# Fitting a helical minibinder to a Lichenibacterium dehydratase

A surface that mixes aromatic rings with charged side chains and exposed backbone poses a problem of balance. A binder must cover the nonpolar parts closely while offering partners to the polar groups it shields from water. The site considered here, on a dehydratase from Lichenibacterium, presents this mixture across its helices and loops, and the binder is a helical protein of 67 residues.

Target sequence, possibly a single domain of the enzyme: MPDLYFEDFTAGAALAEAELTVAAEDAAFYAAAFGPGAAGPGDGGPHPPLPGWHVAALGMRLLFEAFLHRTAGLGGPGIEAVAWPCPVRVGDTLHFSATVAGARPSASRPGMGLVQLAITLRNQDRACVMTQENAVMVARRRSGAPRDGTETKA

Starting binder: MSREELRRELEETVKMAREIIDEAIREARELGIPVEEIRRELQEANFDPIVRAYILRWLLEKAERRR

Structure prediction before any mutation:
Amino acid sequence: MPDLYFEDFTAGAALAEAELTVAAEDAAFYAAAFGPGAAGPGDGGPHPPLPGWHVAALGMRLLFEAFLHRTAGLGGPGIEAVAWPCPVRVGDTLHFSATVAGARPSASRPGMGLVQLAITLRNQDRACVMTQENAVMVARRRSGAPRDGTETKA
Amino acid sequence: MSREELRRELEETVKMAREIIDEAIREARELGIPVEEIRRELQEANFDPIVRAYILRWLLEKAERRR
């Protein structure tokens, strides 16, 4: 049962944070599942930096863990912008945080609103490793909902 | 929602994404396009199933801890 709705996403709202440490096993999983299928020319040394979209996937998992799993989410356009200012390597600890960059009710769908999140991942040295603008459609709380059980004929 | 069902969903998600990626790699080779040039675009185009896989992995981790 979700407990976060559109009305909870306001400018200045304190949004839950989360973190994870990048495991070698996860890097192996991503490469096998979503890579080009061949051993790359690799450096033969320590693990190479994670692909940008791998970092973004970890960011989305962290978003879900932090608060989206409690949110009355309705899907949405998703990532509107992403950048990777610094590399991420196995062993790094990624700290997720987000702010509400915008929130507006839907004119065409009165039961929902659009929330724009500004997401940042920082590593253990507080360096920014990813910024992401992410849009989520979120249900509004039922305001004015009938309490008497009356409903129109289906 | 059982751990077995979550694991099966994860495997199916990865299998479907893998098939799409492998087909695109074969097509790139037929056109003489280096695979390295399309790798980033393939991951971007398949980002939805990648995210789904990571959420399913997270759910499995939670299910294993709740025993």
């Amino acid at each position: 049962m979700p407990d976060l709705y559109f009305e909870d996403f306001t400018a200045g709202a304190a949004l839950a944070e989360a973190e994870l440490t990048v495991a070698a096993e996860d890097a192996a999983f991503y490469a096998a599942a979503f890579g080009p299928g061949a051993a790359g020319p690799g450096d033969g040394g320590p693990h190479p930096p994670l692909p940008g979209w791998h970092v973004a996937a970890l960011g989305m998992r962290l978003l879900f863990e932090a608060f989206l799993h409690r949110t009355a989410g309705l899907g949405g356009p998703g990532i509107e912008a992403v950048a990777w200012p610094c590399p991420v390597r196995v062993g790094d600890t990624l700290h997720f945080s987000a702010t509400v960059a915008g929130a507006r009710p839907s004119a065409s769908r009165p039961g929902m609103g659009l929330v724009q999140l500004a997401i940042t991942l920082r590593n253990q040295d507080r360096a920014c490793v990813m910024t992401q603008e992410n849009a989520v459609m979120v249900a509004r709380r039922r305001s004015g909902a009938p309490r008497d059980g009356t409903e129109t004929k289906a | 929602m059982s751990r077995e069902e979550l694991r099966r969903e994860l495997e199916e998600t990865v299998k479907m994404a893998r098939e799409i990626i492998d087909e695109a790699i074969r097509e790139a080779r037929e056109l003489g396009i280096p695979v390295e040039e399309i790798r980033r675009e393939l991951q971007e185009a398949n980002f939805d199933p990648i995210v789904r896989a990571y959420i399913l992995r997270w759910l499995l981790e939670k299910a294993e801890r709740r025993r």

All structures and binding changes described here come from a computational model that assesses predicted interfaces, and none is measured.

The binder's first helix lies against target Phe29, Ala33, Phe34 and Pro36. Its second helix supplies most of the interface, reaching from that region across target Tyr30, Trp53 and Met60 to Phe64. Each candidate carries one or more swaps and is compared with the template, the best design so far. Swaps are carried forward only when their candidate becomes the template.

## 1. Positions 40, 44 and 54

With arginine 40 to lysine, glutamate 44 to arginine and tyrosine 54 to phenylalanine, the candidate ranks far worse. The model cannot place it reliably. In the template, binder Arg40 grazes target Trp53 and Glu44 rests against it, while binder Tyr54 hydrogen-bonds to target Asp26 and His54. Phenylalanine keeps the ring but lacks the hydroxyl, a plausible cost that cannot be separated from the other swaps.

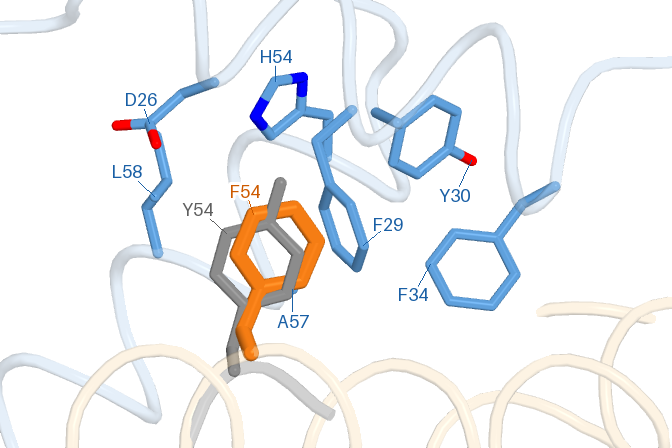
Tyrosine 54 (gray) to phenylalanine (orange), with target residues including Asp26, Tyr30 and His54 in blue. Dashes in these pictures mark polar contacts in a single prediction; some don't hold up in repeat predictions, and the text doesn't count them.

## 2. Positions 21, 54 and 61

Isoleucine 21 to tyrosine, tyrosine 54 to phenylalanine and glutamate 61 to glutamine together underperform badly in silico, leaving no dependable pose. Tyrosine may crowd target Phe34, where binder Ile21 packs, and glutamine cannot keep the salt bridge from binder Glu61 to target Arg61. The missing hydroxyl at position 54 is again only one of several suspects.

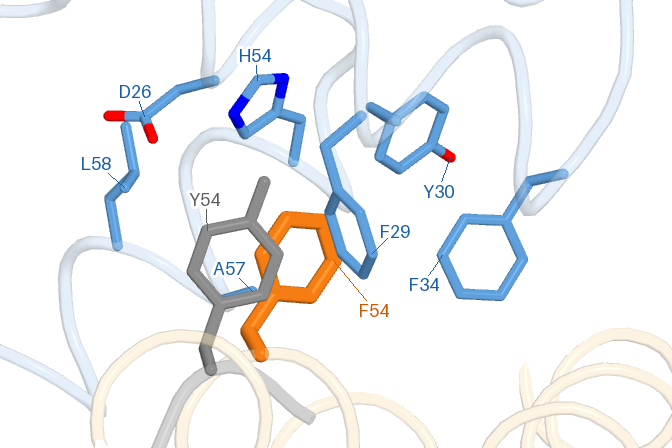
Tyrosine 54 to phenylalanine, among target Asp26, Phe29, Tyr30 and His54.

## 3. Positions 17 and 57

Swapping alanine 17 to proline and arginine 57 to asparagine makes the design much less likely to bind, by the model. Its placement is uncertain. Proline may distort the first helix where binder Ala17 meets target Phe34. Asparagine, short and neutral, is an unlikely substitute for binder Arg57, which pairs with target Asp26 and lies against Phe29.

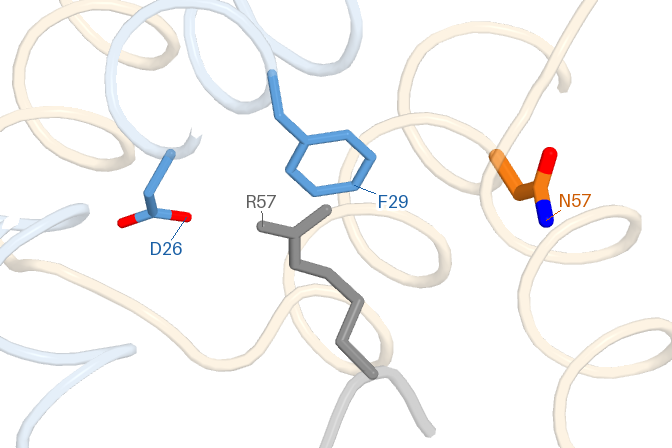
Arginine 57 to asparagine, overlaid on the template's pose beside target Asp26 and Phe29.

## 4. Position 53

The single swap of alanine 53 to leucine ranks far worse, and no credible complex emerges. The methyl group of binder Ala53 touches target Phe34, a ring also surrounded by binder Ala17, Ile21 and Ile50. That cluster probably has no room for leucine's extra bulk.

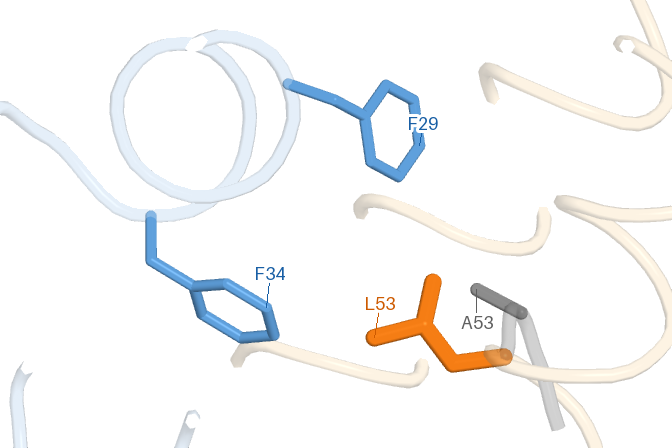
Alanine 53 to leucine, next to target Phe29 and Phe34.

## 5. Positions 43 and 58

After glutamine 43 to glutamate and tryptophan 58 to tyrosine, the modelled interface deteriorates sharply, and the new contacts cannot be trusted. Binder Gln43 normally hydrogen-bonds to target Tyr30, while binder Trp58 covers target Arg61, Phe64, Glu65 and His69. One swap puts a charge beside aromatic rings and the other shrinks a broad contact surface, so either could be responsible.

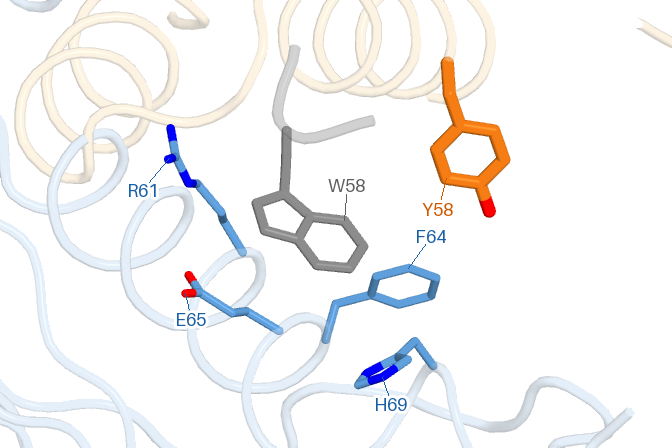
Tryptophan 58 to tyrosine, superimposed on the template's pose near target Arg61, Phe64, Glu65 and His69.

## 6. Positions 18, 40 and 44

This candidate combines arginine 18 to lysine, arginine 40 to histidine and glutamate 44 to aspartate, and is predicted to bind more weakly. Binder Arg18 hydrogen-bonds to the backbone of target Ala32, Ala33 and Gly35, whereas lysine merely rests on Ala33. Binder His40 gains a hydrogen bond and packing with target Trp53, and Asp44 stays against that ring. The likeliest cost is the loss of Arg18's guanidinium group, which can reach several carbonyls at once.

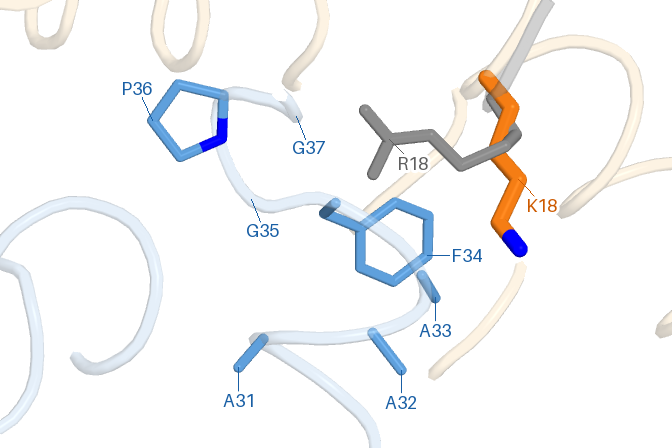
Arginine 18 to lysine, beside target Ala32, Ala33 and Gly35.

## 7. Position 50

Changing isoleucine 50 to leucine, alone, makes the candidate underperform heavily in silico. The model finds no convincing placement. Binder Ile50 fits against target Tyr30 and Phe34, and because leucine matches it in size and nonpolar character, the position of the branch appears to matter.

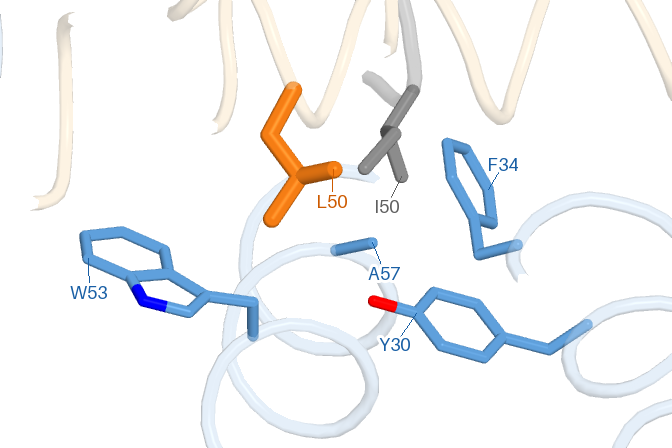
Isoleucine 50 to leucine, with target Tyr30, Phe34, Trp53 and Ala57.

## 8. Positions 35, 44 and 58

Valine 35 to lysine, glutamate 44 to aspartate and tryptophan 58 to methionine yield a design that ranks far worse, with its pose unresolved. Lysine brings charge where binder Val35 brushes target Pro36, and aspartate shortens a side chain beside target Trp53. Methionine replaces the flat ring over target Phe64 with a flexible chain, which may be the larger loss.

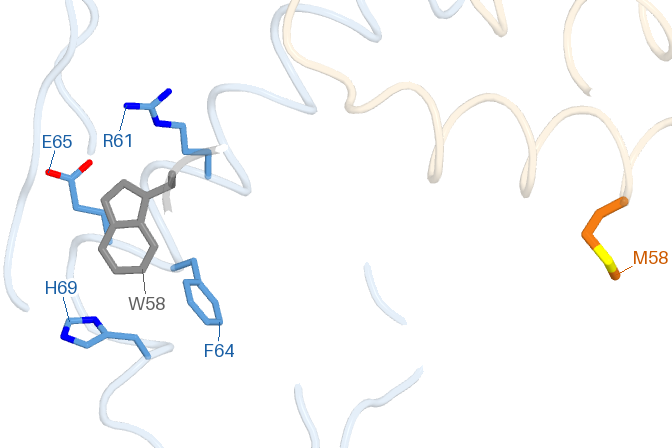
Tryptophan 58 to methionine, laid onto the template's pose by target Arg61, Phe64, Glu65 and His69.

## 9. Position 57

With arginine 57 to histidine, the binder is predicted to bind much more weakly and has no well-defined position on the target. Histidine is shorter and usually neutral, so it probably cannot sustain the salt bridge to target Asp26 while covering Phe29. The same reasoning fits the asparagine of candidate 3.

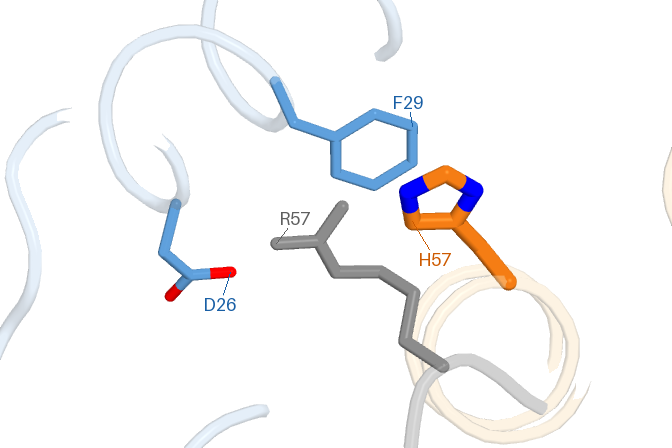
Arginine 57 to histidine, facing target Asp26 and Phe29.

## 10. Positions 15 and 58

When lysine 15 to arginine accompanies tryptophan 58 to tyrosine, the modelled interface improves, and this candidate becomes the template. Binder position 15 makes no lasting target contact with either side chain. Binder Tyr58 gives up target His69 but keeps Arg61, Phe64 and Glu65, and binder Leu59 now reaches Phe64 too. The smaller ring may let the helix settle closer, although neither swap is isolated. Since tyrosine is acceptable here, suspicion in candidate 5 shifts to binder Glu43.

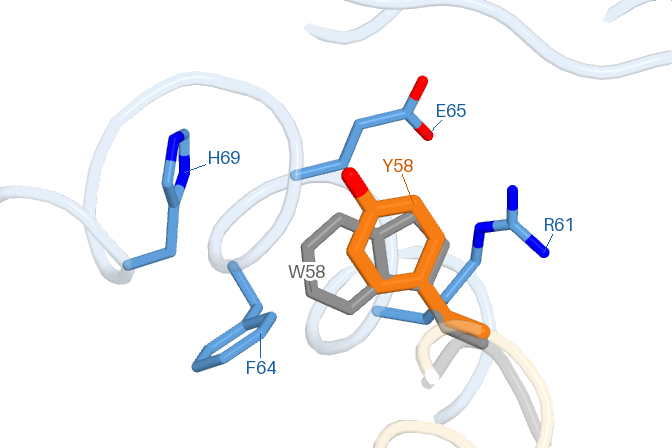
Tryptophan 58 to tyrosine, with target Arg61, Phe64, Glu65 and His69.

## 11. Position 39

A lone swap, arginine 39 to histidine, outperforms the template in silico by a wide margin and is carried forward. Arginine simply leans on target Pro36. Histidine packs against both Gly35 and Pro36 and hydrogen-bonds to the backbone of target Phe34. Its compact ring seems to hold a polar nitrogen at a suitable distance from the point where the target helix turns into a loop.

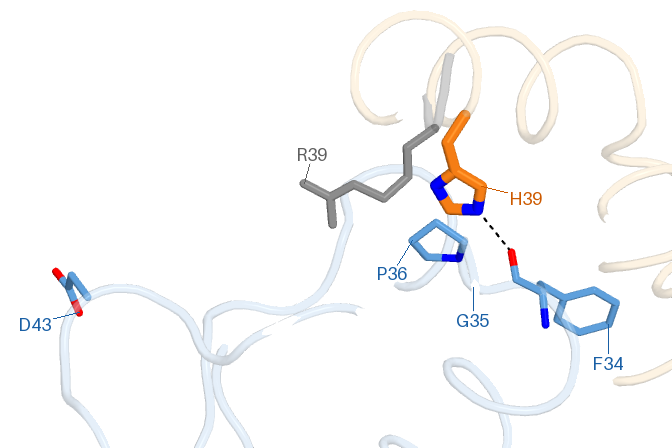
Arginine 39 to histidine, near target Phe34, Gly35 and Pro36.

## 12. Positions 16 and 43

Methionine 16 to isoleucine, paired with glutamine 43 to glutamate, ranks far worse and gives no trustworthy complex. Binder Met16 has no persistent contact with the target, whereas binder Gln43 engages target Tyr30 and Trp53. Glutamate is again the stronger suspect, though isoleucine could also disturb the first helix.

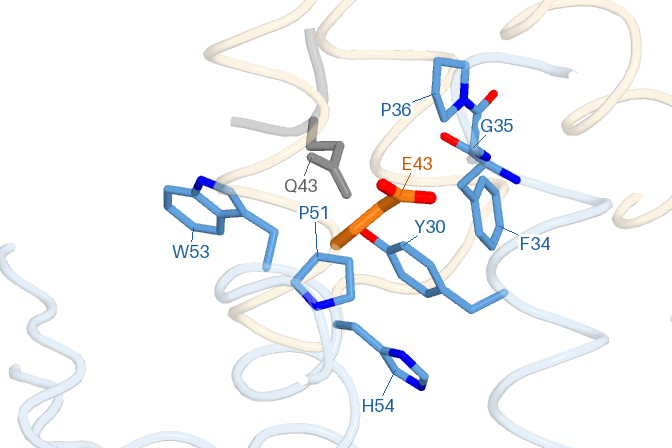
Glutamine 43 to glutamate, overlaid on the template's pose among target Tyr30, Pro51 and Trp53.

## 13. Positions 39, 43 and 67

The combination of histidine 39 to alanine, glutamine 43 to glutamate and arginine 67 to glutamine is far less likely to bind, by the model. Its orientation remains in doubt. Alanine cannot supply histidine's bond to the target backbone, and glutamate alters the partner of target Tyr30. Binder Arg67, at the end of the chain, has no regular target contact to lose.

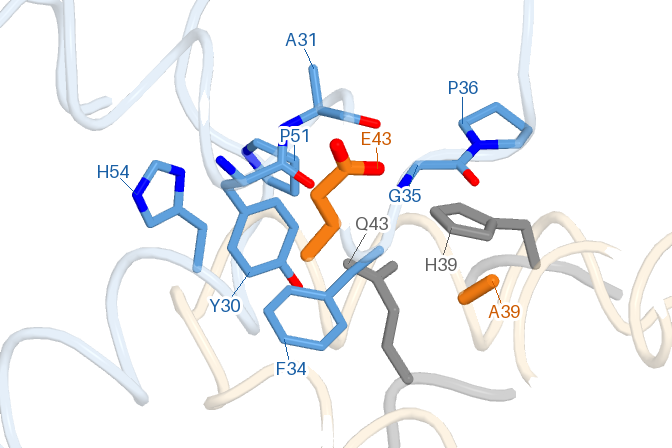
Glutamine 43 to glutamate and histidine 39 to alanine, set onto the template's pose near target Tyr30, Phe34 and Pro36.

## 14. Positions 44, 50 and 54

With glutamate 44 to aspartate, isoleucine 50 to valine and tyrosine 54 to proline, the modelled interface deteriorates severely, and no reliable pose remains. Proline threatens the second helix and removes a ring that, besides hydrogen-bonding through its hydroxyl, packs among target Phe29, Tyr30, Ala57 and Leu58. The other swaps trim side chains touching target Trp53 and Phe34, and their share is unknown.

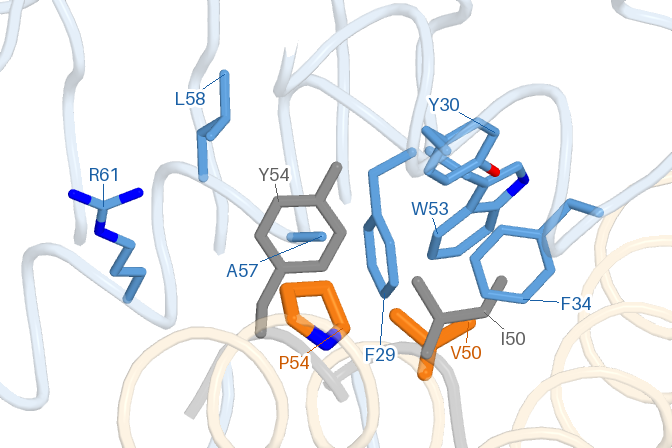
Tyrosine 54 to proline and isoleucine 50 to valine, with target Phe29, Tyr30, Phe34 and Leu58.

## 15. Position 43

On its own, glutamine 43 to glutamate underperforms greatly in silico, and the model cannot settle on a placement. This swap is thus sufficient for a loss like those of candidates 5, 12 and 13. Glutamate has nearly glutamine's shape, but it lacks the amide's hydrogen-bond donor, and its charge is probably costly to bury against target Tyr30 and Trp53.

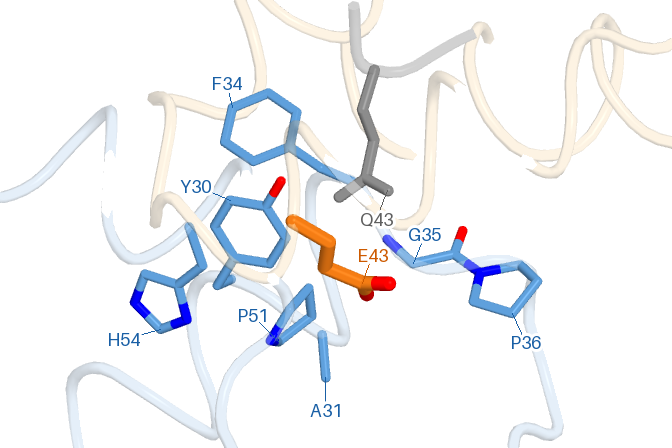
Glutamine 43 to glutamate, superimposed on the template's pose beside target Tyr30, Pro51 and His54.

## 16. Position 53

Alanine 53 to serine leaves the design predicted to bind far more weakly, without a clear bound arrangement. Serine adds little volume but would place a hydroxyl against target Phe34, perhaps with no partner. Taken with the leucine result, this suggests a position that needs to be both small and nonpolar.

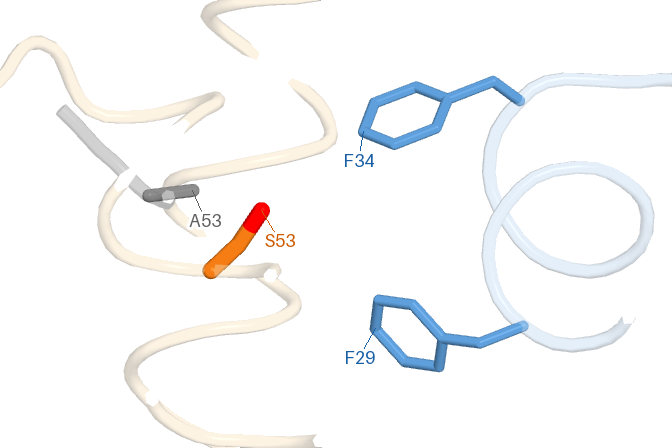
Alanine 53 to serine, beside target Phe29 and Phe34.

## 17. Positions 38, 40 and 49

Isoleucine 38 to valine, arginine 40 to aspartate and proline 49 to lysine together rank better, and all three enter the template. The contacts do not explain the gain: binder positions 38 and 49 stay clear of steady contact, and position 40 only skims target Trp53 before and after. Removing a proline may steady the second helix, but that is conjecture.

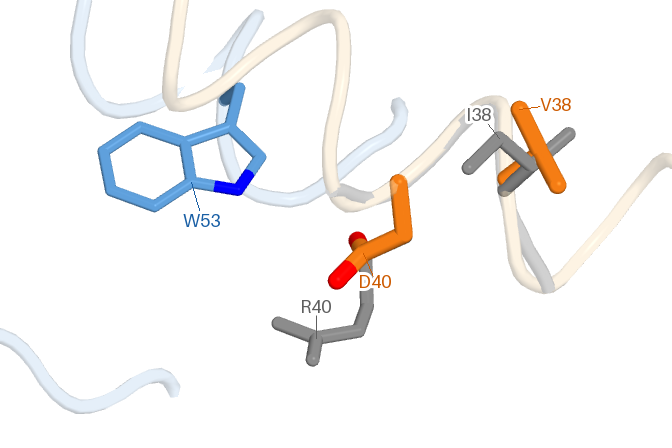
Arginine 40 to aspartate and isoleucine 38 to valine, shown with target Trp53.

## 18. Position 44

After glutamate 44 to arginine, the ranking is essentially unchanged, so the template keeps glutamate. Either side chain lies against target Trp53, and binder Tyr54 picks up packing against target His54 without evident benefit. Tolerance of a reversed charge suggests that position 44 works mainly through its methylene groups. It also makes this swap a less likely cause in candidate 1, although the template has since changed.

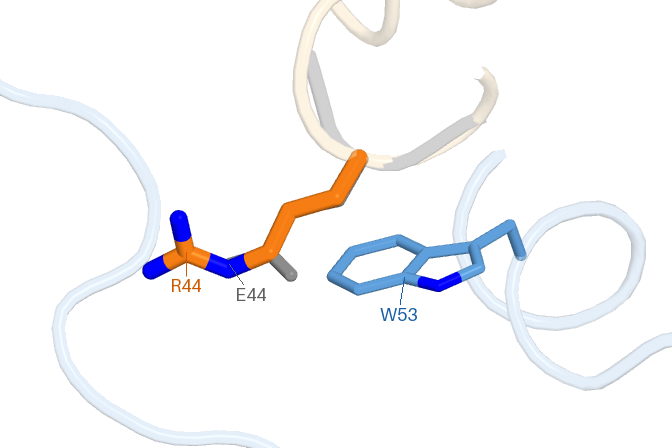
Glutamate 44 to arginine, alongside target Trp53.

## 19. Positions 18, 40 and 50

Carrying arginine 18 to tryptophan, aspartate 40 to tyrosine and isoleucine 50 to serine, the candidate ranks far worse. Binder Trp18 keeps backbone hydrogen bonds to target Ala32 and Ala33 but loses Gly35, and binder Ser50 touches target Phe34 but no longer Tyr30. The bonds from binder His39 to target Phe34 and from binder Gln43 to target Tyr30 also vanish. Binder Tyr40 does bond to target Trp53, and new packing appears elsewhere, but these gains apparently cannot repay a disturbed core.

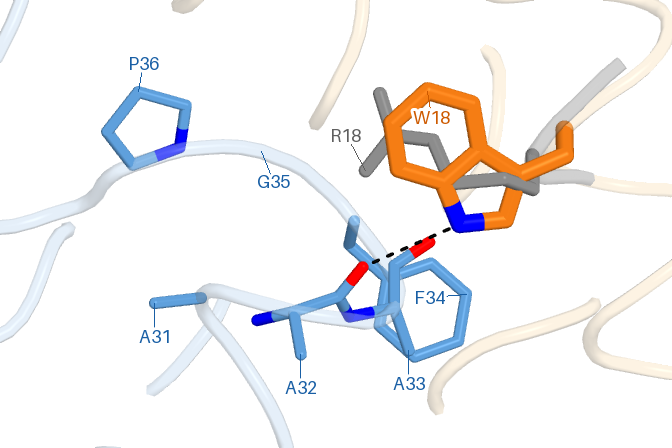
Arginine 18 to tryptophan, near target Ala32, Ala33 and Gly35.

## The resulting design

The best design overall is candidate 17, which ranks far better than the start and has a confidently predicted interface. It carries lysine 15 to arginine, isoleucine 38 to valine, arginine 39 to histidine, arginine 40 to aspartate, proline 49 to lysine and tryptophan 58 to tyrosine.

Final binder: MSREELRRELEETVRMAREIIDEAIREARELGIPVEEVHDELQEANFDKIVRAYILRYLLEKAERRR

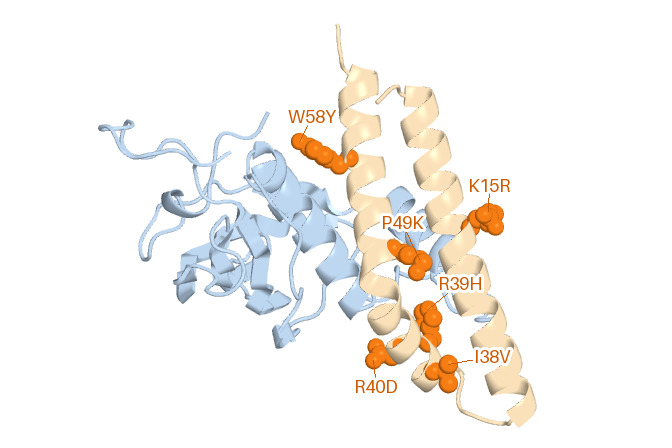
The whole final complex, with the target pale blue, the binder pale orange and the side chains that differ from the start as orange spheres.

## What this target wants from a binder

The predictions favor a closely fitted nonpolar cradle for target Phe34, built from binder Ala17, Ile21, Ile50 and Ala53. Single swaps point to a need for isoleucine's shape at 50 and a small, nonpolar side chain at 53. Binder Phe47, Val51 and Ile55 extend the packing toward target Met60 and Phe64, though they are never varied. An aromatic ring at 58 completes the surface, and tyrosine suffices.

Among polar contacts, the model favors histidine at binder position 39 for the target backbone, neutral glutamine at 43 for target Tyr30, and arginine at 57 for target Asp26. Combined swaps give weaker support for keeping binder Arg18 against the target backbone and the hydroxyl of binder Tyr54 beside target Asp26 and His54. Binder positions 40 and 44, near target Trp53, appear able to take either charge.

The predictions argue against glutamate at 43, leucine at 50, added bulk or polarity at 53, a short neutral residue at 57 and, less certainly, proline at helical contact positions. At this site, even a swap that looks conservative can cost the modelled fit.